Side-chain choices for a minibinder against an alpha/beta hydrolase

The target is an alpha/beta hydrolase from Alphaproteobacteria, possibly one domain of a larger protein. Its sequence is: MIRTLLLPGLDGSPAPHWQHWWAQTDPHSATVEQASWARPCPDQWLTEIAGALLRHPGAVLVGHSLGAIAAVKLLLQWPQLKVGGALLVAPAEPSRDPRTAIFGKIPEAPLPVPTIVVASRTDRWMEYERARELARVWRASFVDLGDAGHINIAAGYGPWPQGRLLRALLPDAVAEPATPRLPRRPGPAPAPRAWLERPAL

The binding site spans helices and neighboring loops, and the binder is a helical miniprotein of 83 residues. Its starting sequence is: MTLREKLEEAVRADNAPGIEREYATIGQEYLDRIIVLYAEDTPESKEKVQALADEMKEVTAGNPRARRFIKRTIEIGEYIVAM

In silico complex, binder last:
Amino acid sequence: MIRTLLLPGLDGSPAPHWQHWWAQTDPHSATVEQASWARPCPDQWLTEIAGALLRHPGAVLVGHSLGAIAAVKLLLQWPQLKVGGALLVAPAEPSRDPRTAIFGKIPEAPLPVPTIVVASRTDRWMEYERARELARVWRASFVDLGDAGHINIAAGYGPWPQGRLLRALLPDAVAEPATPRLPRRPGPAPAPRAWLERPAL
Amino acid sequence: MTLREKLEEAVRADNAPGIEREYATIGQEYLDRIIVLYAEDTPESKEKVQALADEMKEVTAGNPRARRFIKRTIEIGEYIVAM
Repeated sequence: MIRTLLLPGLDGSPAPHWQHWWAQTDPHSATVEQASWARPCPDQWLTEIAGALLRHPGAVLVGHSLGAIAAVKLLLQWPQLKVGGALLVAPAEPSRDPRTAIFGKIPEAPLPVPTIVVASRTDRWMEYERARELARVWRASFVDLGDAGHINIAAGYGPWPQGRLLRALLPDAVAEPATPRLPRRPGPAPAPRAWLERPAL
Repeated sequence: MTLREKLEEAVRADNAPGIEREYATIGQEYLDRIIVLYAEDTPESKEKVQALADEMKEVTAGNPRARRFIKRTIEIGEYIVAM
């Protein structure tokens, strides 16, 4: 049973990223695949996360960078979806990269689920005090990792047991009756991002 | 303009610049309605979800690009009906 949905940011979370490590080492986790990590589209990204939540009601969202912003947008757009909680790691300002600017303004409203924001004092993608204020507005718990860069490969974040402990503070899903599987989108190859469909149900 | 009319107009303009983003936006508008109906969780709301899925299939029939972008929304609707 999948209880954790991993939401990568711009360019994905390839090995040895902590989200890749998490997906490889936790059989109750899954990465929500997107057609393009390099050219993110908010509508397509939210559609895939919604599909994953319908297959795994009550799962906890674990987002990094732009993936954390996608989680926030989804939670506020579709509060009808059953989400157990959110771990939002190093949220990024969409305006700081022309490829992510399409995500627009970060929503600033209380989130409907238990939420933990993890921020770095040296993150180049969002000012620390901005992340702290967003956590307050979202009514989320706030975790200061100190000088942790963007909490990514470059900052040394491969295996990240602390992240698993933070996830464990959030509620687990109640098992749902078995239903027909919604096909998941195949992950992109190491090559260019393109629209790819999973094999049919 | 109805959601059906938006999708029909997009299909007619399939070669326009930016049409892929337009298909993705229309797909999300369908998904907005589908998720509201999902939360209602009645036989009547499931019939309405199926009707939306059928509409998307009908309008995108014969247009591979439109179908590719709308397919995930169609599949989500049909999954909800089967739940």

The target offers nonpolar surface at L54, W78, L81 and I102, alongside polar and charged residues such as D43, Q44, E48, R55, Q77 and Q80. In the starting complex, binder helix 2 lies across target W78, while helix 4 covers the target from E48 to R55 and also reaches its proline-rich tail. All structures and effects on binding described here are computed predictions, and none has been tested in the laboratory.

1. E75->V, in binder helix 4, is predicted to destabilize the complex greatly. The glutamate only grazes target L182, and the valine variant cannot be placed reliably on the target, so contacts do not explain the loss. One possibility is that valine, which branches close to the backbone, suits the helix less well than glutamate. The starting sequence remains the best design so far.

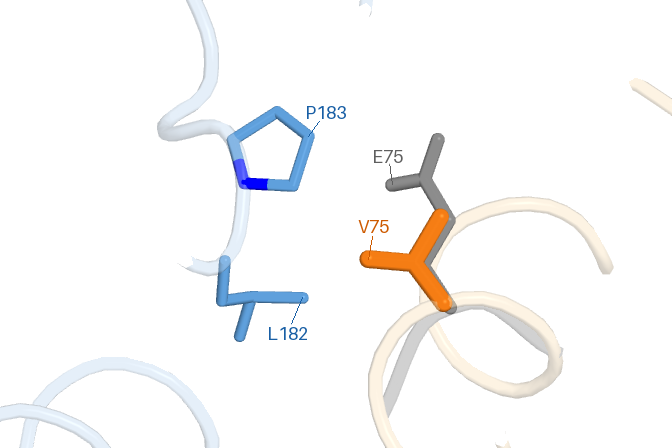
Binder E75->V near target L182 and P183, designs superimposed, with the old side chain gray, the new one orange and target residues blue. Only one of the repeated predictions is pictured each time, with dashes for its possible hydrogen bonds; the text follows the consensus of the predictions, so the two can differ.

2. With D32->M in helix 2, the design is a far poorer predicted binder. The aspartate hydrogen-bonds to target Q77 and W78. Methionine rests against W78 but makes neither bond, and binder I35 also loses its contact with target Q80. Nonpolar contact appears to be a poor substitute for an acceptor facing the target's amide and indole groups, and D32 stays.

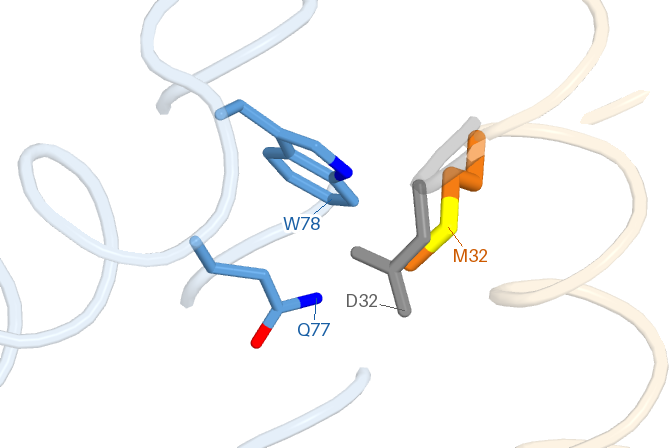
Binder D32->M beside target Q77 and W78.

3. The design carrying T25->R and I35->L, both in helix 2, is predicted to bind more tightly. Position 25 only brushes target D43 with either side chain. Leucine at 35 keeps isoleucine's contacts with target W78, Q80 and L81, and adds contact with L54 and a backbone hydrogen bond to Q80. Binder R72 also settles against target T47. Leucine's shape may fit this patch better, though neither mutation is tested alone. Both are carried forward.

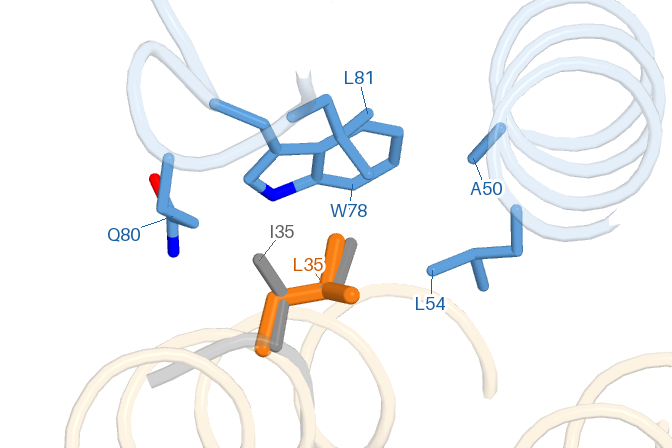
Binder I35->L among target A50, L54, W78, Q80 and L81.

4. Combining D32->P in helix 2 with F69->I in helix 4 gives a design that scores far below the best design so far. Beforehand, D32 hydrogen-bonds to target Q77 and W78, and F69 leans on target Q44. Afterward, the binder's placement is too uncertain to read contacts. Proline cannot form those bonds and tends to break helices, but this pair cannot show how much each mutation costs. Neither is kept.

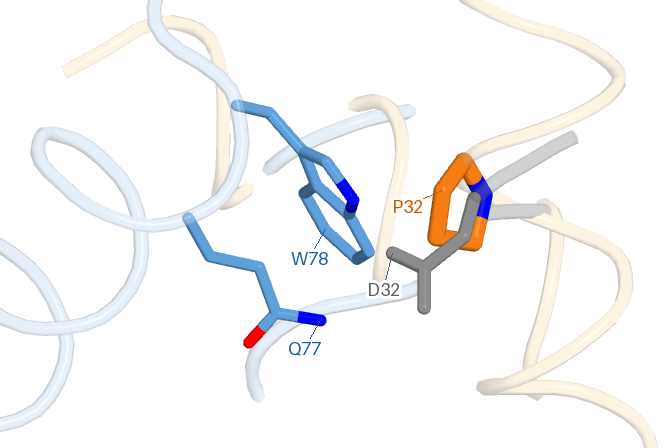
Binder D32->P with target Q77 and W78, designs superimposed.

5. Y79->E and V81->I, together in helix 4, are expected to hurt binding badly. The tyrosine lies against target L54 and R55, whereas glutamate forms a salt bridge with R55 and gives up that packing. Position 81 has no consistent target contact in either form. Binder M83 gains contact with target L54, and binder R72 loses target T47. A plausible reading is that a charge pair cannot replace the ring's broad surface, although V81->I may contribute. Both are dropped.

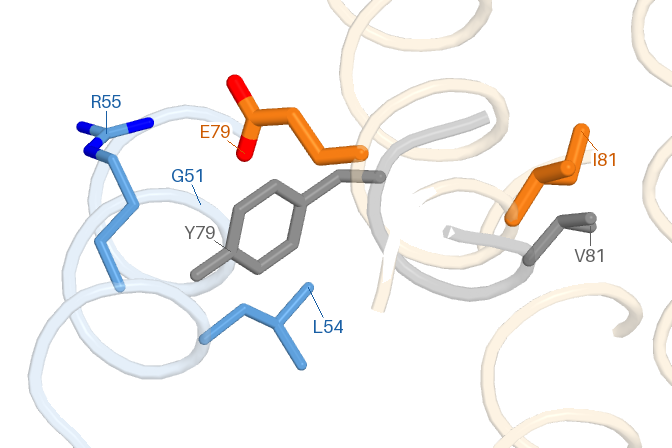
Binder Y79->E and V81->I with target G51, L54 and R55.

6. With L35->V and Y38->L in helix 2, the design is predicted to bind much more weakly. L35 sits among target L54, W78, Q80 and L81, and Y38 also covers L54. The variant yields no trustworthy arrangement of the complex. Both replacements are smaller, so they may leave this largely hydrophobic patch underfilled, but their effects cannot be separated. L35 and Y38 stay.

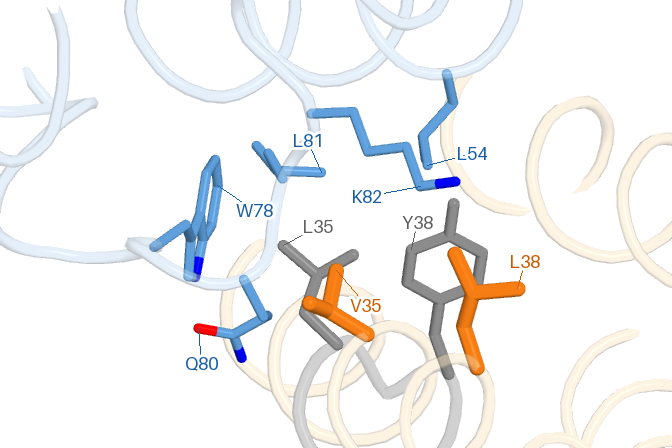
Binder L35->V and Y38->L with target L54, W78, Q80, L81 and K82.

7. A24->Y in helix 2 and I76->F in helix 4 make a much poorer predicted binder. A24 lightly touches target C41, D43 and Q44, while I76 sits over target G51, where the lack of a side chain allows a close approach. The variant's position is unresolved, so crowding is only an inference: either aromatic ring could be too bulky for its space. Neither mutation is retained.

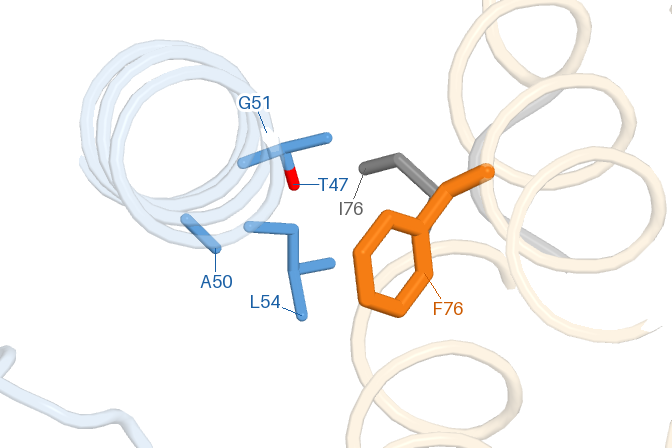
Binder I76->F facing target T47, A50, G51 and L54, designs superimposed.

8. R21->L, in helix 2, is predicted to stabilize the complex. Arginine and leucine both lie against target I102, so the partner is unchanged. The likely difference is chemical, since leucine meets this nonpolar residue without bringing along a charge that prefers water. This becomes the best design so far.

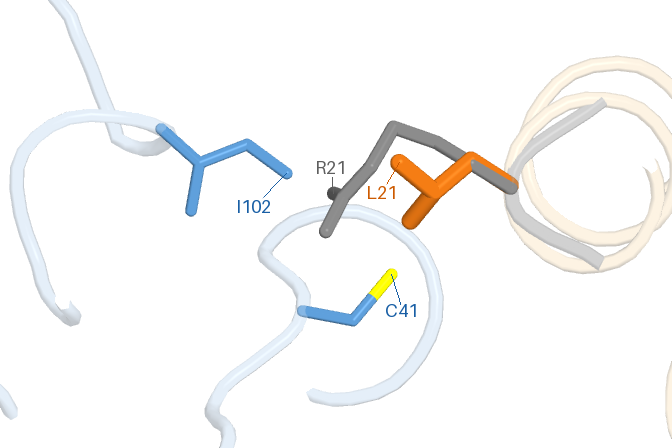
Binder R21->L near target C41 and I102, designs superimposed.

9. F69->I alone, in helix 4, scores far below the best design so far. The phenylalanine rests on target Q44, and with isoleucine the model finds no dependable way to seat the binder. Replacing a flat ring with a side chain branched near the backbone may disturb the helix or its packing. This mutation could therefore account for the loss in design 4, leaving the cost of D32->P unknown. F69 stays.

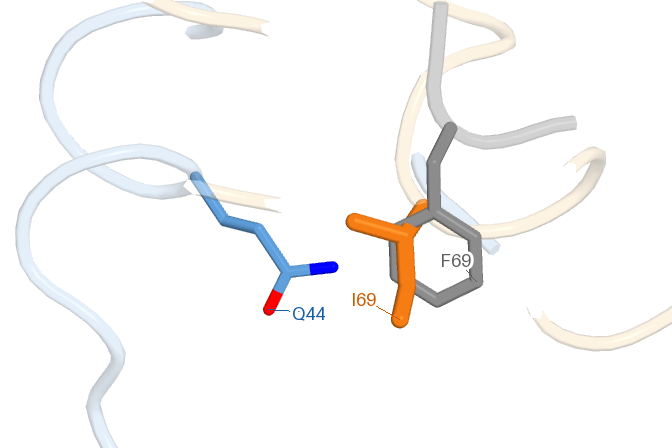
Binder F69->I next to target Q44.

10. Q28->R, in helix 2, gives a better predicted binder. Glutamine hydrogen-bonds to target D43 and Q77 and lies against D43 and W78. Arginine preserves the packing and exchanges those bonds for a salt bridge with D43, while binder L21 gains contact with target C41. Arginine seems to suit both neighbors, offering a positive charge to the acid and a long side chain to the indole ring. The mutation is carried forward.

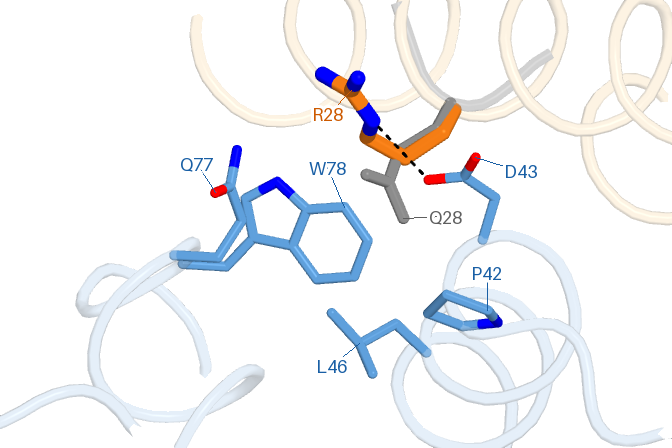
Binder Q28->R among target P42, D43, L46, Q77 and W78.

11. V36->E, in helix 2, leaves predicted binding about the same. Valine and glutamate each only skim target Q80. The position probably lies at the rim of the interface, where a new charge can remain in water at little cost. The best design so far keeps V36.

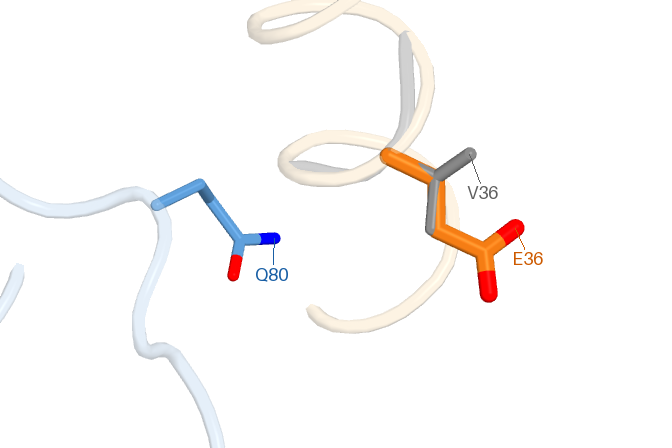
Binder V36->E beside target Q80.

12. I80->L, in helix 4, is expected to hurt binding. Both isomers contact target L54, but in the leucine variant the backbone hydrogen bond between binder L35 and target Q80 disappears. The altered branching may change how the two binder helices sit on the target, which would explain an effect away from the mutation. Binder I80 is retained.

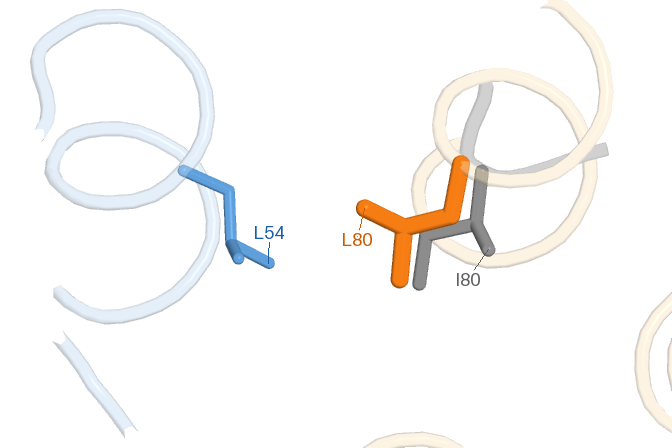
Binder I80->L beside target L54.

13. The design with V36->S in helix 2 scores about level with the best design so far. Like valine, serine makes only marginal contact with target Q80. Binder L21 loses its contact with target C41, and binder A24 with target Q44, at no evident cost. Together with design 11, this suggests that position 36 tolerates quite different chemistry. The mutation is not kept.

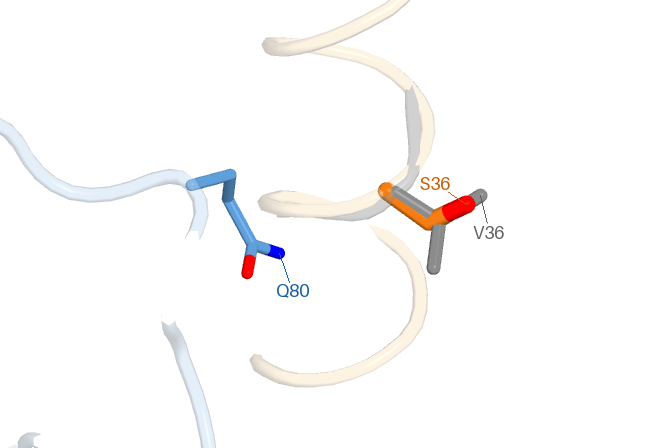
Binder V36->S next to target Q80.

14. R72->N, in helix 4, is expected neither to help nor to hurt appreciably. Arginine lies on target T47 and E48 and forms a salt bridge with E48, but also sits near the positive charge of target R55. Asparagine keeps the T47 contact and hydrogen-bonds to target Q44 and E48. Binder F69 gains a backbone hydrogen bond to target Q44, and binder I76 reaches target T47. These gains and the relief of repulsion may offset the lost salt bridge. R72 stays.

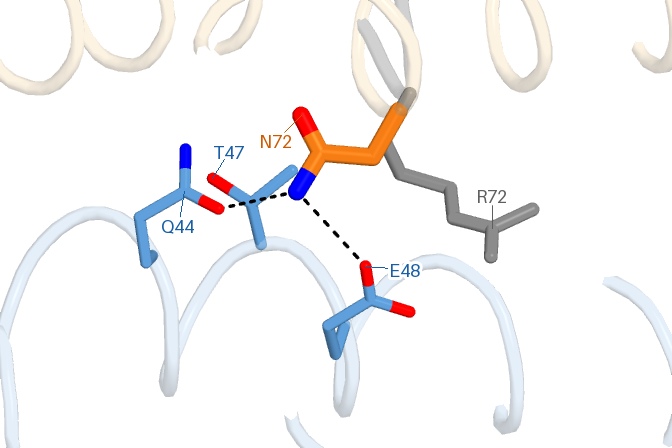
Binder R72->N with target Q44, T47 and E48.

15. With F69->H in helix 4, the design is predicted to bind about as tightly as before. Phenylalanine touches target Q44, whereas histidine has no persistent target contact, so that packing appears dispensable. Set beside design 9, this suggests that side-chain shape matters more here, with a second flat ring tolerated where isoleucine is not. F69 is kept.

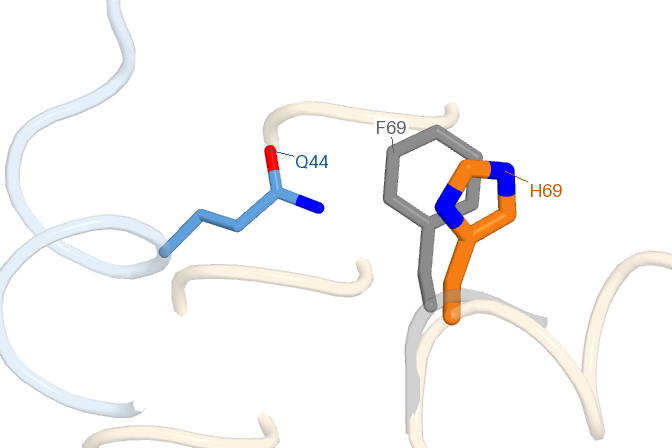
Binder F69->H near target Q44.

16. L35->E, in helix 2, is predicted to destabilize the complex severely. Leucine nestles against target W78, Q80 and L81, with a backbone hydrogen bond to Q80. Glutamate retains only W78 from that set and hydrogen-bonds to target Q77. The binder shifts, so that its Y38 gains contact with target W78, while its R28 loses packing and its D32 a hydrogen bond with that same residue. The patch probably disfavors a buried charge, and L35 stays.

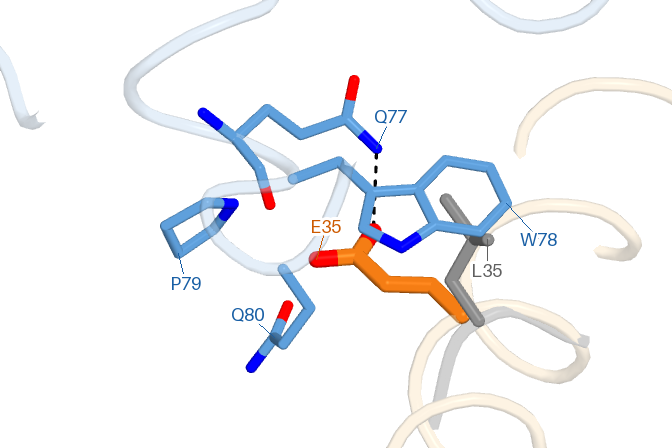
Binder L35->E with target Q77, W78, P79 and Q80, designs superimposed.

The best design overall is design 10, which carries R21->L, T25->R, Q28->R and I35->L. It is a far better predicted binder than the starting design, and its interface is modeled with confidence. Its sequence is: MTLREKLEEAVRADNAPGIELEYARIGREYLDRILVLYAEDTPESKEKVQALADEMKEVTAGNPRARRFIKRTIEIGEYIVAM

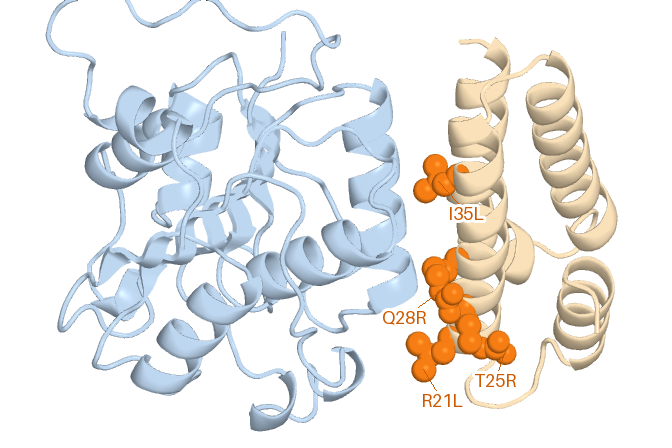
The whole final complex, with the target pale blue, the binder pale orange and side chains that differ from the start as orange spheres.

The predictions favor a binder whose helix 2 surrounds target W78 with both nonpolar and polar partners. They prefer leucine at binder position 35 against target W78, Q80 and L81, aspartate at 32 to hydrogen-bond with target Q77 and W78, arginine at 28 to pair with target D43, and leucine at 21 against target I102. Binder L31 and Y38 add packing, although neither is varied alone.

On helix 4, the favored design keeps Y79 and I80 against target L54, and I76 over target G51. Of these, only isoleucine at 80 is supported by a single mutation. Binder position 69 accepts phenylalanine or histidine, and position 72 accepts arginine or asparagine as a polar partner for target E48. Back on helix 2, position 36 accepts valine, glutamate or serine.

The predictions argue against a negative charge at binder position 35, methionine at 32, leucine at 80, isoleucine at 69 and valine at 75. Less certainly, because the mutations come in pairs, they also disfavor proline at 32, glutamate at 79, smaller side chains at 35 and 38, and bulky rings at 24 and 76.